The binder covers an exposed strand edge on the energy transducer TonB from Paracoccaceae, along with the neighbouring strands and one face of a helix.

Target sequence: MARPEREKAIKAATPDAEPSSSSVEAASTQPQSSAASRAGATDAKAQWGAAIRKRVERRKAYPRAAQGANGEVVVRMVIGTTGSLESVSVTRSSGNVELDKAALAAVRRAGRFPKAPEALEGNRHVFSLPIRFSP

Starting binder, 63 residues: QEIKSIIIIPIPEKDPKWQAYRVQVRLKSGKLITMLNYFKKSTNRREILSEIRETVREVLKNQ

In silico complex, binder last:
């Protein structure tokens, strides 16, 4: 069998890729959050995202190895309730590996972000952040 | 979106707070997509695999 590579992976057999939501709880209490509460949470997340972007932009540095290339990198960031960066990866490459590396470094150097607003539920928050580089 | 294979390779990382993986997605078209994924050192294997799957989904959506 000519698979191109041994699966070196940490590979969980993923029986149900998504935990199947049961319909038994069709009455999950979602209506609970009024439109006003939901609007408040949306605003809170947007403000938090703006703060995250600001910190990353402050740490952005044009890498000499990119030799004047222009580009935009989109990164996916996973941030915990405490503002801790849990993971970061490139979801859209600039086409220049040095710019991609610089974006990842900027996010890691930005490090501890402001903690999540109380209006946001959950302990794991995903942001997609475009980072533009110009020499 | 037609994936032929996904290979996940741990790579050295100097910063002890992080662990890094190179992810190579080969499409049936022959195209190869390579990504770098960084996780806090404490991130367990199940979370790493789950996040890599989401990252691959997102990357393929942006193709």
């Amino acid at each position: 069998m000519a698979r191109p590579e041994r699966e070196k992976a940490i590979k969980a057999a993923t029986p149900d890729a998504e935990p199947s939501s049961s319909s038994v709880e069709a009455a999950s209490t979602q209506p609970q959050s009024s439109a006003a509460s939901r609007a408040g949470a949306t605003d809170a997340k947007a403000q938090w995202g703006a703060a995250i972007r600001k910190r990353v932009e402050r740490r952005k540095a044009y890498p000499r190895a990119a030799q004047g290339a222009n580009g935009e990198v989109v990164v996916r960031m996973v941030i915990g309730t405490t503002g801790s960066l849990e993971s970061v990866s490139v979801t859209r490459s600039s086409g220049n590996v040095e710019l991609d590396k610089a974006a990842l470094a900027a996010v890691r150097r930005a490090g501890r972000f402001p903690k999540a607003p109380e209006a946001l539920e959950g302990n794991r928050h995903v942001f997609s952040l475009p980072i533009r580089f110009s020499p | 979106q037609e994936i032929k294979s996904i290979i996940i390779i741990p790579i050295p990382e100097k910063d002890p707070k992080w662990q890094a993986y190179r992810v190579q997605v080969r499409l049936k078209s022959g195209k190869l997509i390579t990504m770098l994924n960084y996780f806090k050192k404490s991130t367990n294997r199940r979370e790493i695999l789950s996040e890599i799957r989401e990252t691959v989904r997102e990357v393929l959506k942006n193709q």

All structures and binding effects here come from a model, with nothing measured at the bench. Residues numbered 76 or higher are the target's, and the rest are the binder's.

The binder's third strand pairs with the target's backbone at Glu86 and Val88. On one side, Trp18, Leu36 and Tyr38 cover a patch formed by Leu85, Leu104 and Arg108. On the other, the binder's helix faces Arg76, Thr91 and Arg124. Each mutant is built on the reference, the best design so far.

## Mutant 1

Compared with the reference, the binder with leucine in place of Tyr21, tryptophan in place of Glu51 and glutamine in place of Thr55 shows a predicted loss of affinity. Trp51 packs on Val78, Glu86, Ser87 and Arg124 but gives up the glutamate's salt bridges to Arg76 and Arg124, the likeliest cost. Gln55 reaches the backbone of Val90, and position 21 makes no lasting contact.

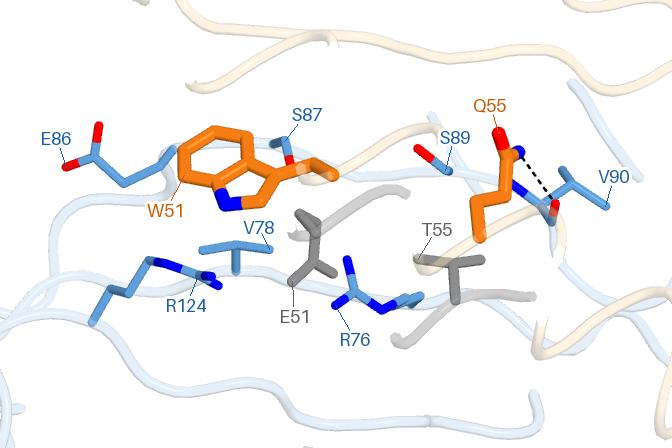
Trp51 and Gln55 near the target's Arg76, Val90 and Arg124, with old side chains gray, new ones orange and target residues blue. The close-ups each come from a single predicted structure, whose polar contacts are dashed; the text counts only contacts that most of the models share.

## Mutant 2

With phenylalanine in place of Trp18, the binder is predicted to bind about as tightly. The smaller ring still rests on Leu85 and Arg108, so it seems sufficient for this patch. The pose shifts and Glu13 loses its salt bridge to Arg108, at no evident cost.

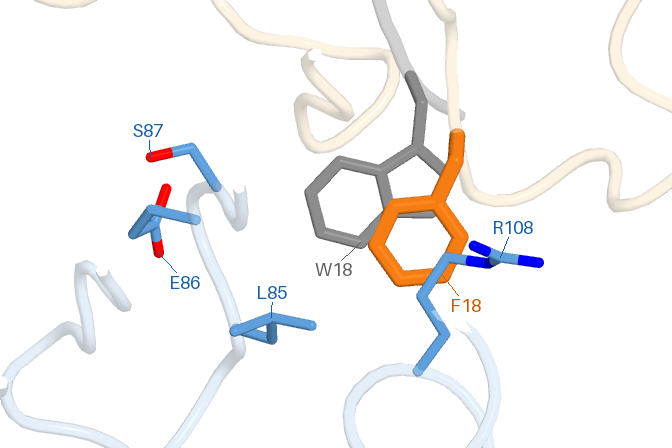
Phenylalanine in place of Trp18, beside the target's Leu85 and Arg108.

## Mutant 3

The combination of methionine in place of Leu36, glutamine in place of Glu51 and phenylalanine in place of Glu54 is very harmful to predicted binding. Met36 pairs with the backbone of Val90 but loses the packing on Leu104, while Phe54 finds no partner. Neutral Gln51 cannot form the salt bridges, and a new one from Glu47 to Arg124 apparently fails to compensate.

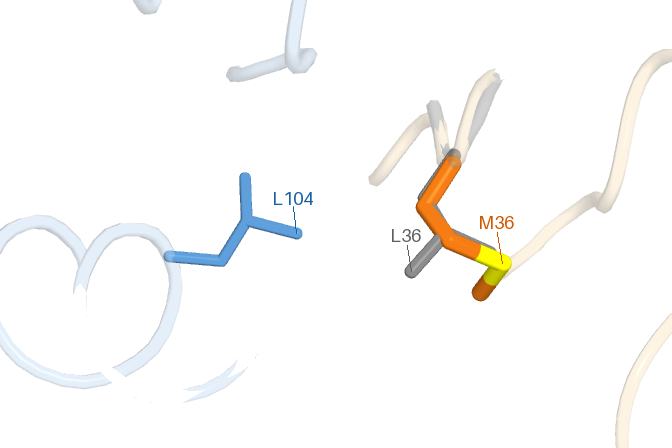
Methionine in place of Leu36 near the target's Leu104, with the old binder overlaid on the new pose.

## Mutant 4

This mutant has leucine in place of Ile8, aspartate in place of Glu13 and isoleucine in place of Leu49, and is expected to bind about as strongly as the reference. Positions 8 and 49 stay off the target, and the shorter acid at 13 still pairs with Arg108. Glu54 picks up salt bridges to Arg76 and Arg124 without a net benefit.

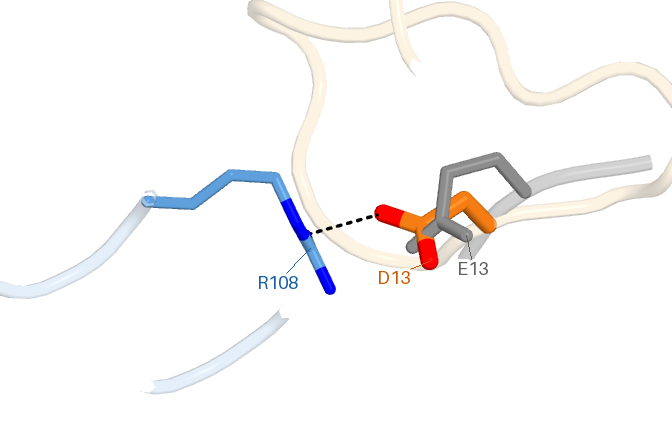
Aspartate in place of Glu13 near the target's Arg108, with the old binder overlaid on the new pose.

## Mutant 5

With arginine in place of Glu13, the model has the target engaged about as well as by the reference. The salt bridge gives way to a positive charge close to Arg108. Since even charge reversal is tolerated, this loop contact probably contributes little, as is common for exposed ion pairs.

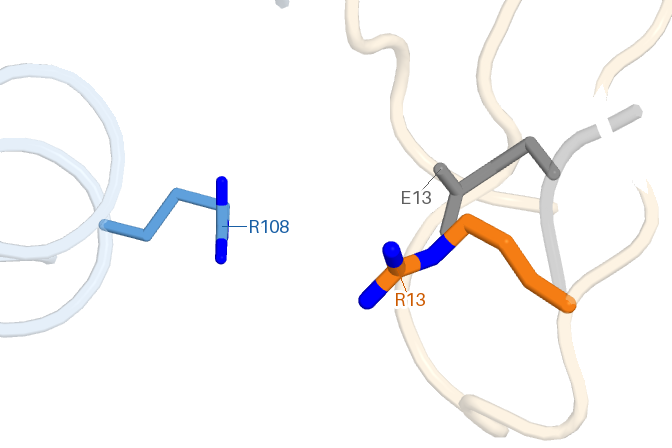
Arginine in place of Glu13, beside the target's Arg108.

## Mutant 6

The binder carrying phenylalanine in place of Tyr21, alanine in place of Glu58 and leucine in place of Val59 shows essentially no change in predicted affinity. Phe21 stays clear of the target, and Leu59 sits on Thr91 as valine does. Ala58 gives up a salt bridge to Arg76, which looks dispensable, though new packing of Glu51 on Val78 could mask a cost.

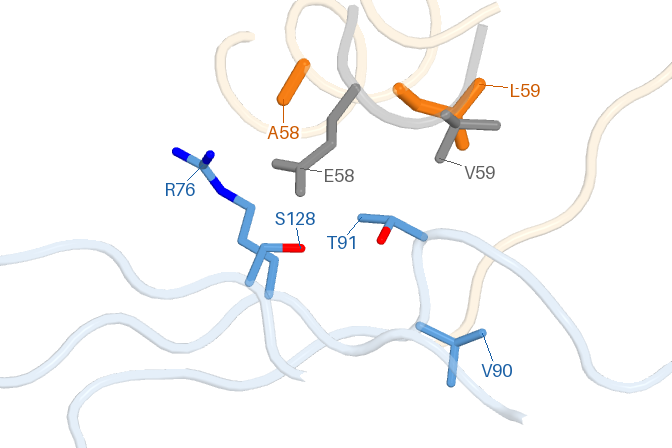
Ala58 and Leu59 with the target's Arg76 and Thr91.

## Mutant 7

With valine in place of Leu36, aspartate in place of Tyr38 and tryptophan in place of Ile48, the binder is predicted to bind far less tightly. Val36 still touches Leu104, and Trp48 makes no stable contact. Asp38 keeps the backbone bond to Val88 and forms a salt bridge with Arg108, but the ring's packing on Leu104 and Arg108 is gone. That suggests the patch needs nonpolar cover more than a countercharge.

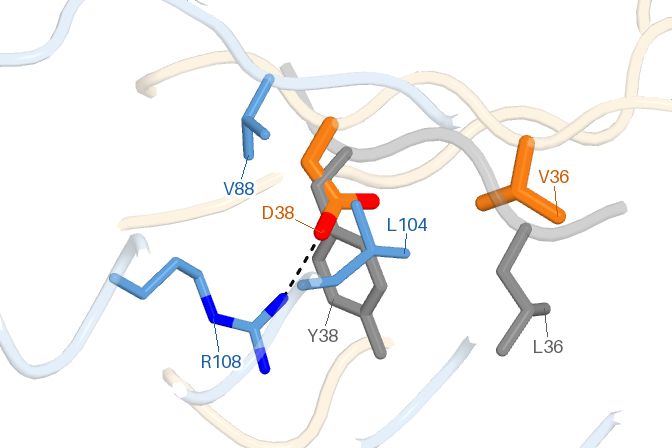
Asp38 and Val36 with the target's Val88, Leu104 and Arg108.

## Mutant 8

Putting lysine in place of Arg45 is beneficial for predicted binding, and this mutant becomes the reference. Neither side chain at this helix position holds a contact with the target. The pose shifts, but the contacts do not explain the gain.

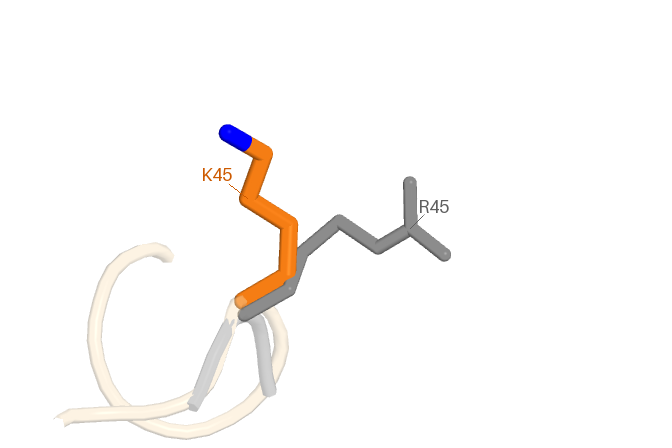
Lysine in place of Arg45, with the old binder overlaid on the new pose and no target residue near enough to draw.

## Mutant 9

Here the binder has isoleucine in place of Val25, arginine in place of Lys40 and asparagine in place of Thr55. It is predicted to bind more strongly, and all three mutations are carried forward.

Arg40 keeps the strand pairing with Glu86, trading lysine's salt bridge there and hydrogen bond to Ser84 for a bond to the backbone of Leu85. Where Thr55 only packs on Arg76, Asn55 hydrogen-bonds to Arg76 and Ser89. Asn62 also reaches the backbone of Thr91, while Glu58 loses its salt bridge and Ile25 stays off the target. The new hydrogen bonds may explain the gain, but no single mutation can be credited.

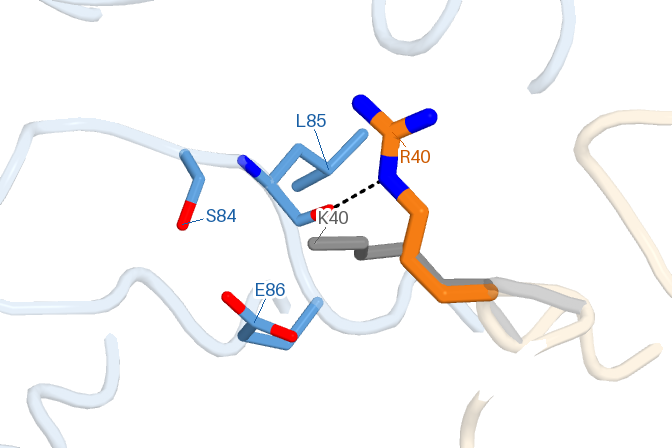
Arginine in place of Lys40, beside the target's Ser84, Leu85 and Glu86.

## Mutant 10

With tyrosine in place of Asn55, proline in place of Glu58 and histidine in place of Asn62, the target is engaged far worse in the model. Tyr55 packs on Arg76, Ser89 and Thr91, and His62 on Thr91 and Arg92, but both lose the asparagines' hydrogen bonds. Pro58 hardly reaches Thr91 and, lacking a backbone NH, may also distort the helix.

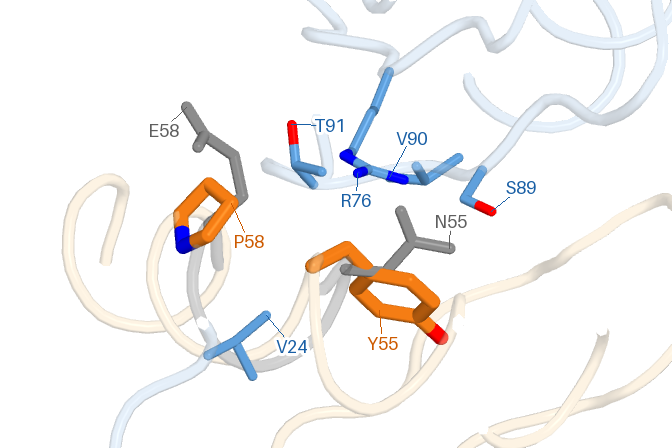
Tyr55 and Pro58 near the target's Arg76, Ser89 and Thr91, with the old binder overlaid on the new pose.

## Mutant 11

Relative to the reference, the binder with lysine in place of Leu36, methionine in place of Asn37 and tyrosine in place of Glu47 shows a large predicted loss of affinity. Lys36 loses both the packing on Leu104 and the backbone bond to Val90, plausibly because a charge suits this nonpolar spot poorly. Met37 touches Ser89 without asparagine's hydrogen bond, and Asn55 lets go of Arg76. Tyr47 adds packing on Arg124, evidently too little to compensate.

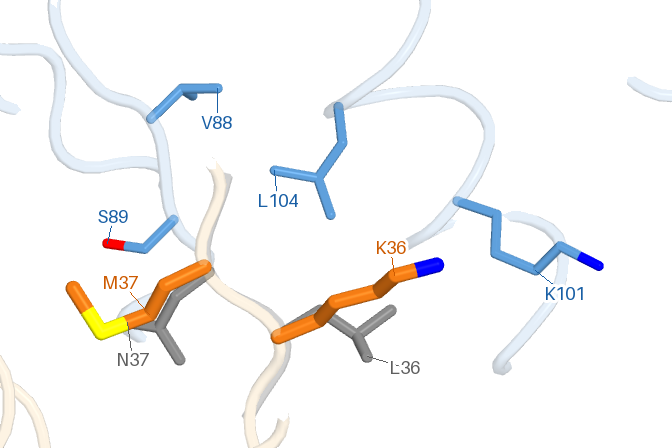
Lys36 and Met37 with the target's Ser89, Lys101 and Leu104.

## Mutant 12

With leucine in place of Arg40, proline in place of Glu54 and aspartate in place of Asn55, the binder is expected to bind much less tightly. Leu40 still pairs with Glu86 but has no side-chain donor for the backbone of Leu85, and Asn37 loses its bond to Ser89. Asp55 gains a salt bridge to Arg76, and Pro54 packs on that arginine. Helix strain from the proline may outweigh those additions.

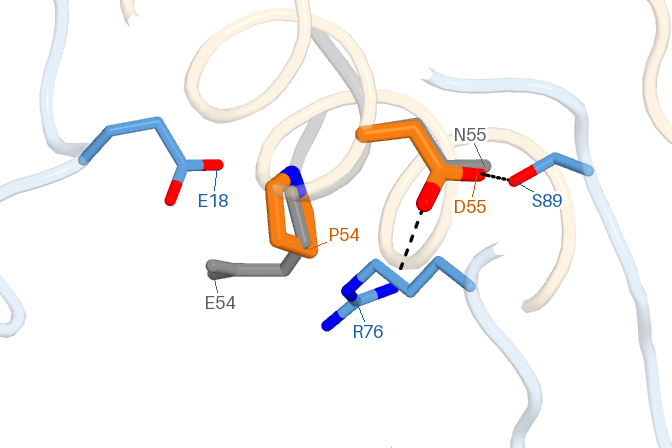
Asp55 and Pro54 near the target's Arg76 and Ser89, with the old binder overlaid on the new pose.

## Mutant 13

For predicted binding, valine in place of Asn62 is largely inconsequential. The hydrogen bonds to Arg92 and the backbone of Thr91 disappear, leaving only a graze against Thr91. These bonds at the helix end thus seem optional, which points to positions 55 and 58 as the likelier trouble in mutant 10.

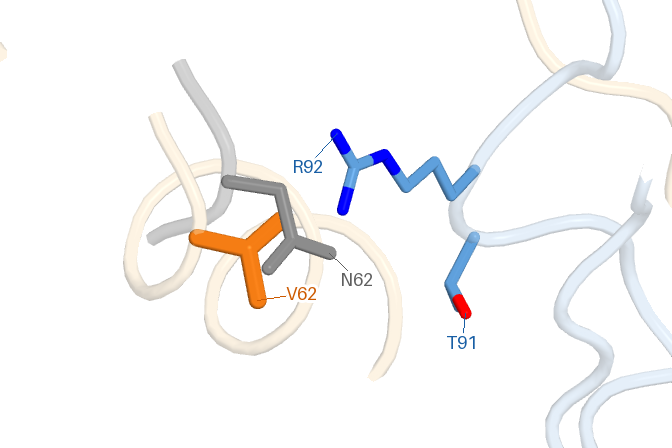
Valine in place of Asn62, beside the target's Thr91 and Arg92.

## Mutant 14

This binder has valine in place of Phe39 and is predicted to bind more weakly than the reference. Both residues pack on Ser87, and Asn62 even adds packing on Arg92, so no lost partner accounts for the drop. The ring presumably buries more surface or better supports the binder's strand.

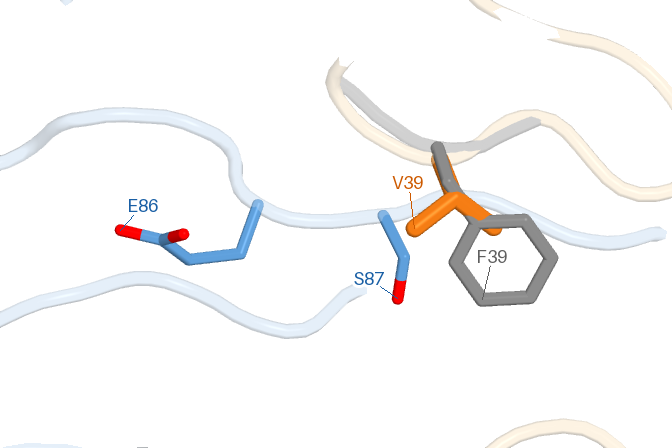
Valine in place of Phe39, beside the target's Glu86 and Ser87.

## Mutant 15

With isoleucine in place of Met35, aspartate in place of Asn37 and lysine in place of Glu54, the modelled binder engages the target less well. Ile35, like methionine, only brushes Val90. Asp37 keeps the hydrogen bond to Ser89 but not the packing, and Asn55 loses its own bond to that serine. Lys54 brings a positive charge close to Arg124, so repulsion may contribute too.

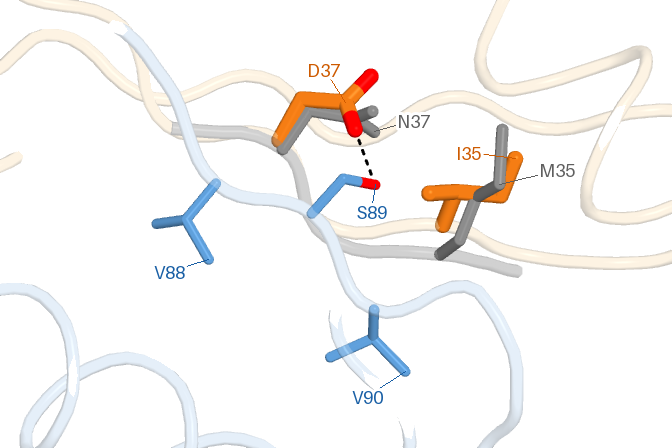
Asp37 and Ile35 along the target's Val88, Ser89 and Val90.

## Mutant 16

The binder carrying valine in place of Met35, alanine in place of Asn37 and glutamine in place of Asn55 shows a predicted gain in affinity and becomes the reference. Val35 packs properly on Val90, and Ala37 rests on Ser89 without the hydrogen bond. Gln55 exchanges asparagine's bonds to Arg76 and Ser89 for packing on Ser89 and a bond to the backbone of Val90. Glu54 settles on Arg76, and Asn62 on Arg92.

A closer fit along the strand is a reasonable explanation. Gln55 makes the same contacts in mutant 1, so the outcome appears to depend on the mutations that accompany it.

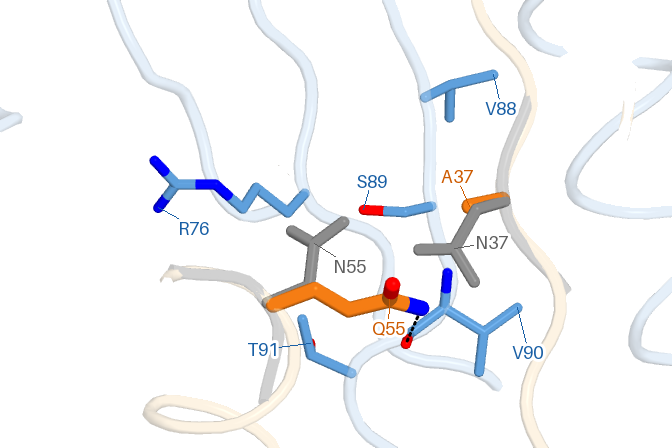
Gln55 and Ala37 near the target's Ser89 and Val90, with the old binder overlaid on the new pose.

## What the target wants

Mutant 16 is the best design overall, with a confidently modelled interface and far better predicted binding than the start. It carries Ile25, Val35, Ala37, Arg40, Lys45 and Gln55.

Final sequence: QEIKSIIIIPIPEKDPKWQAYRVQIRLKSGKLITVLAYFRKSTNKREILSEIREQVREVLKNQ

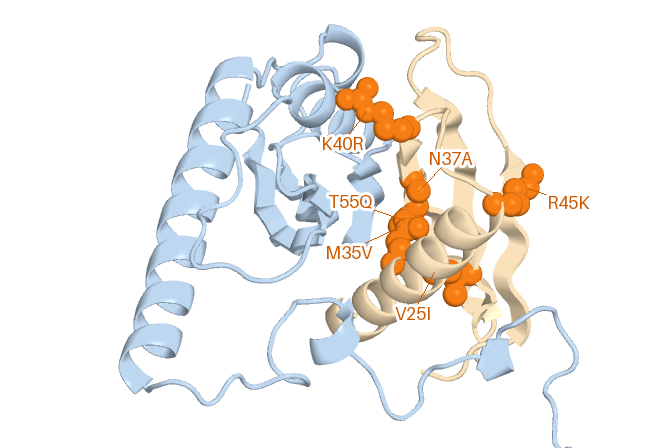
The final complex, with the target pale blue, the binder pale orange and side chains that differ from the start as orange spheres.

The predictions favor a binder strand whose positions 36, 38 and 40 pair with the backbone of the target's Val90, Val88 and Glu86. They favor leucine at 36 and an aromatic at 38 over Leu104, a ring at 18 against Leu85 and Arg108, and phenylalanine at 39 on Ser87. Small nonpolar residues fit at 35 and 37, and a long hydrogen-bond donor at 40. On the helix, they favor glutamate at 51 facing Arg76 and Arg124, and a neutral amide at 55 near Ser89. Positions 13 and 62 are forgiving.

The predictions disfavor shrinking Phe39 and, on evidence from combined mutations only, charges at 36 or 38, removing the acid at 51, lysine at 54 and proline within the helix.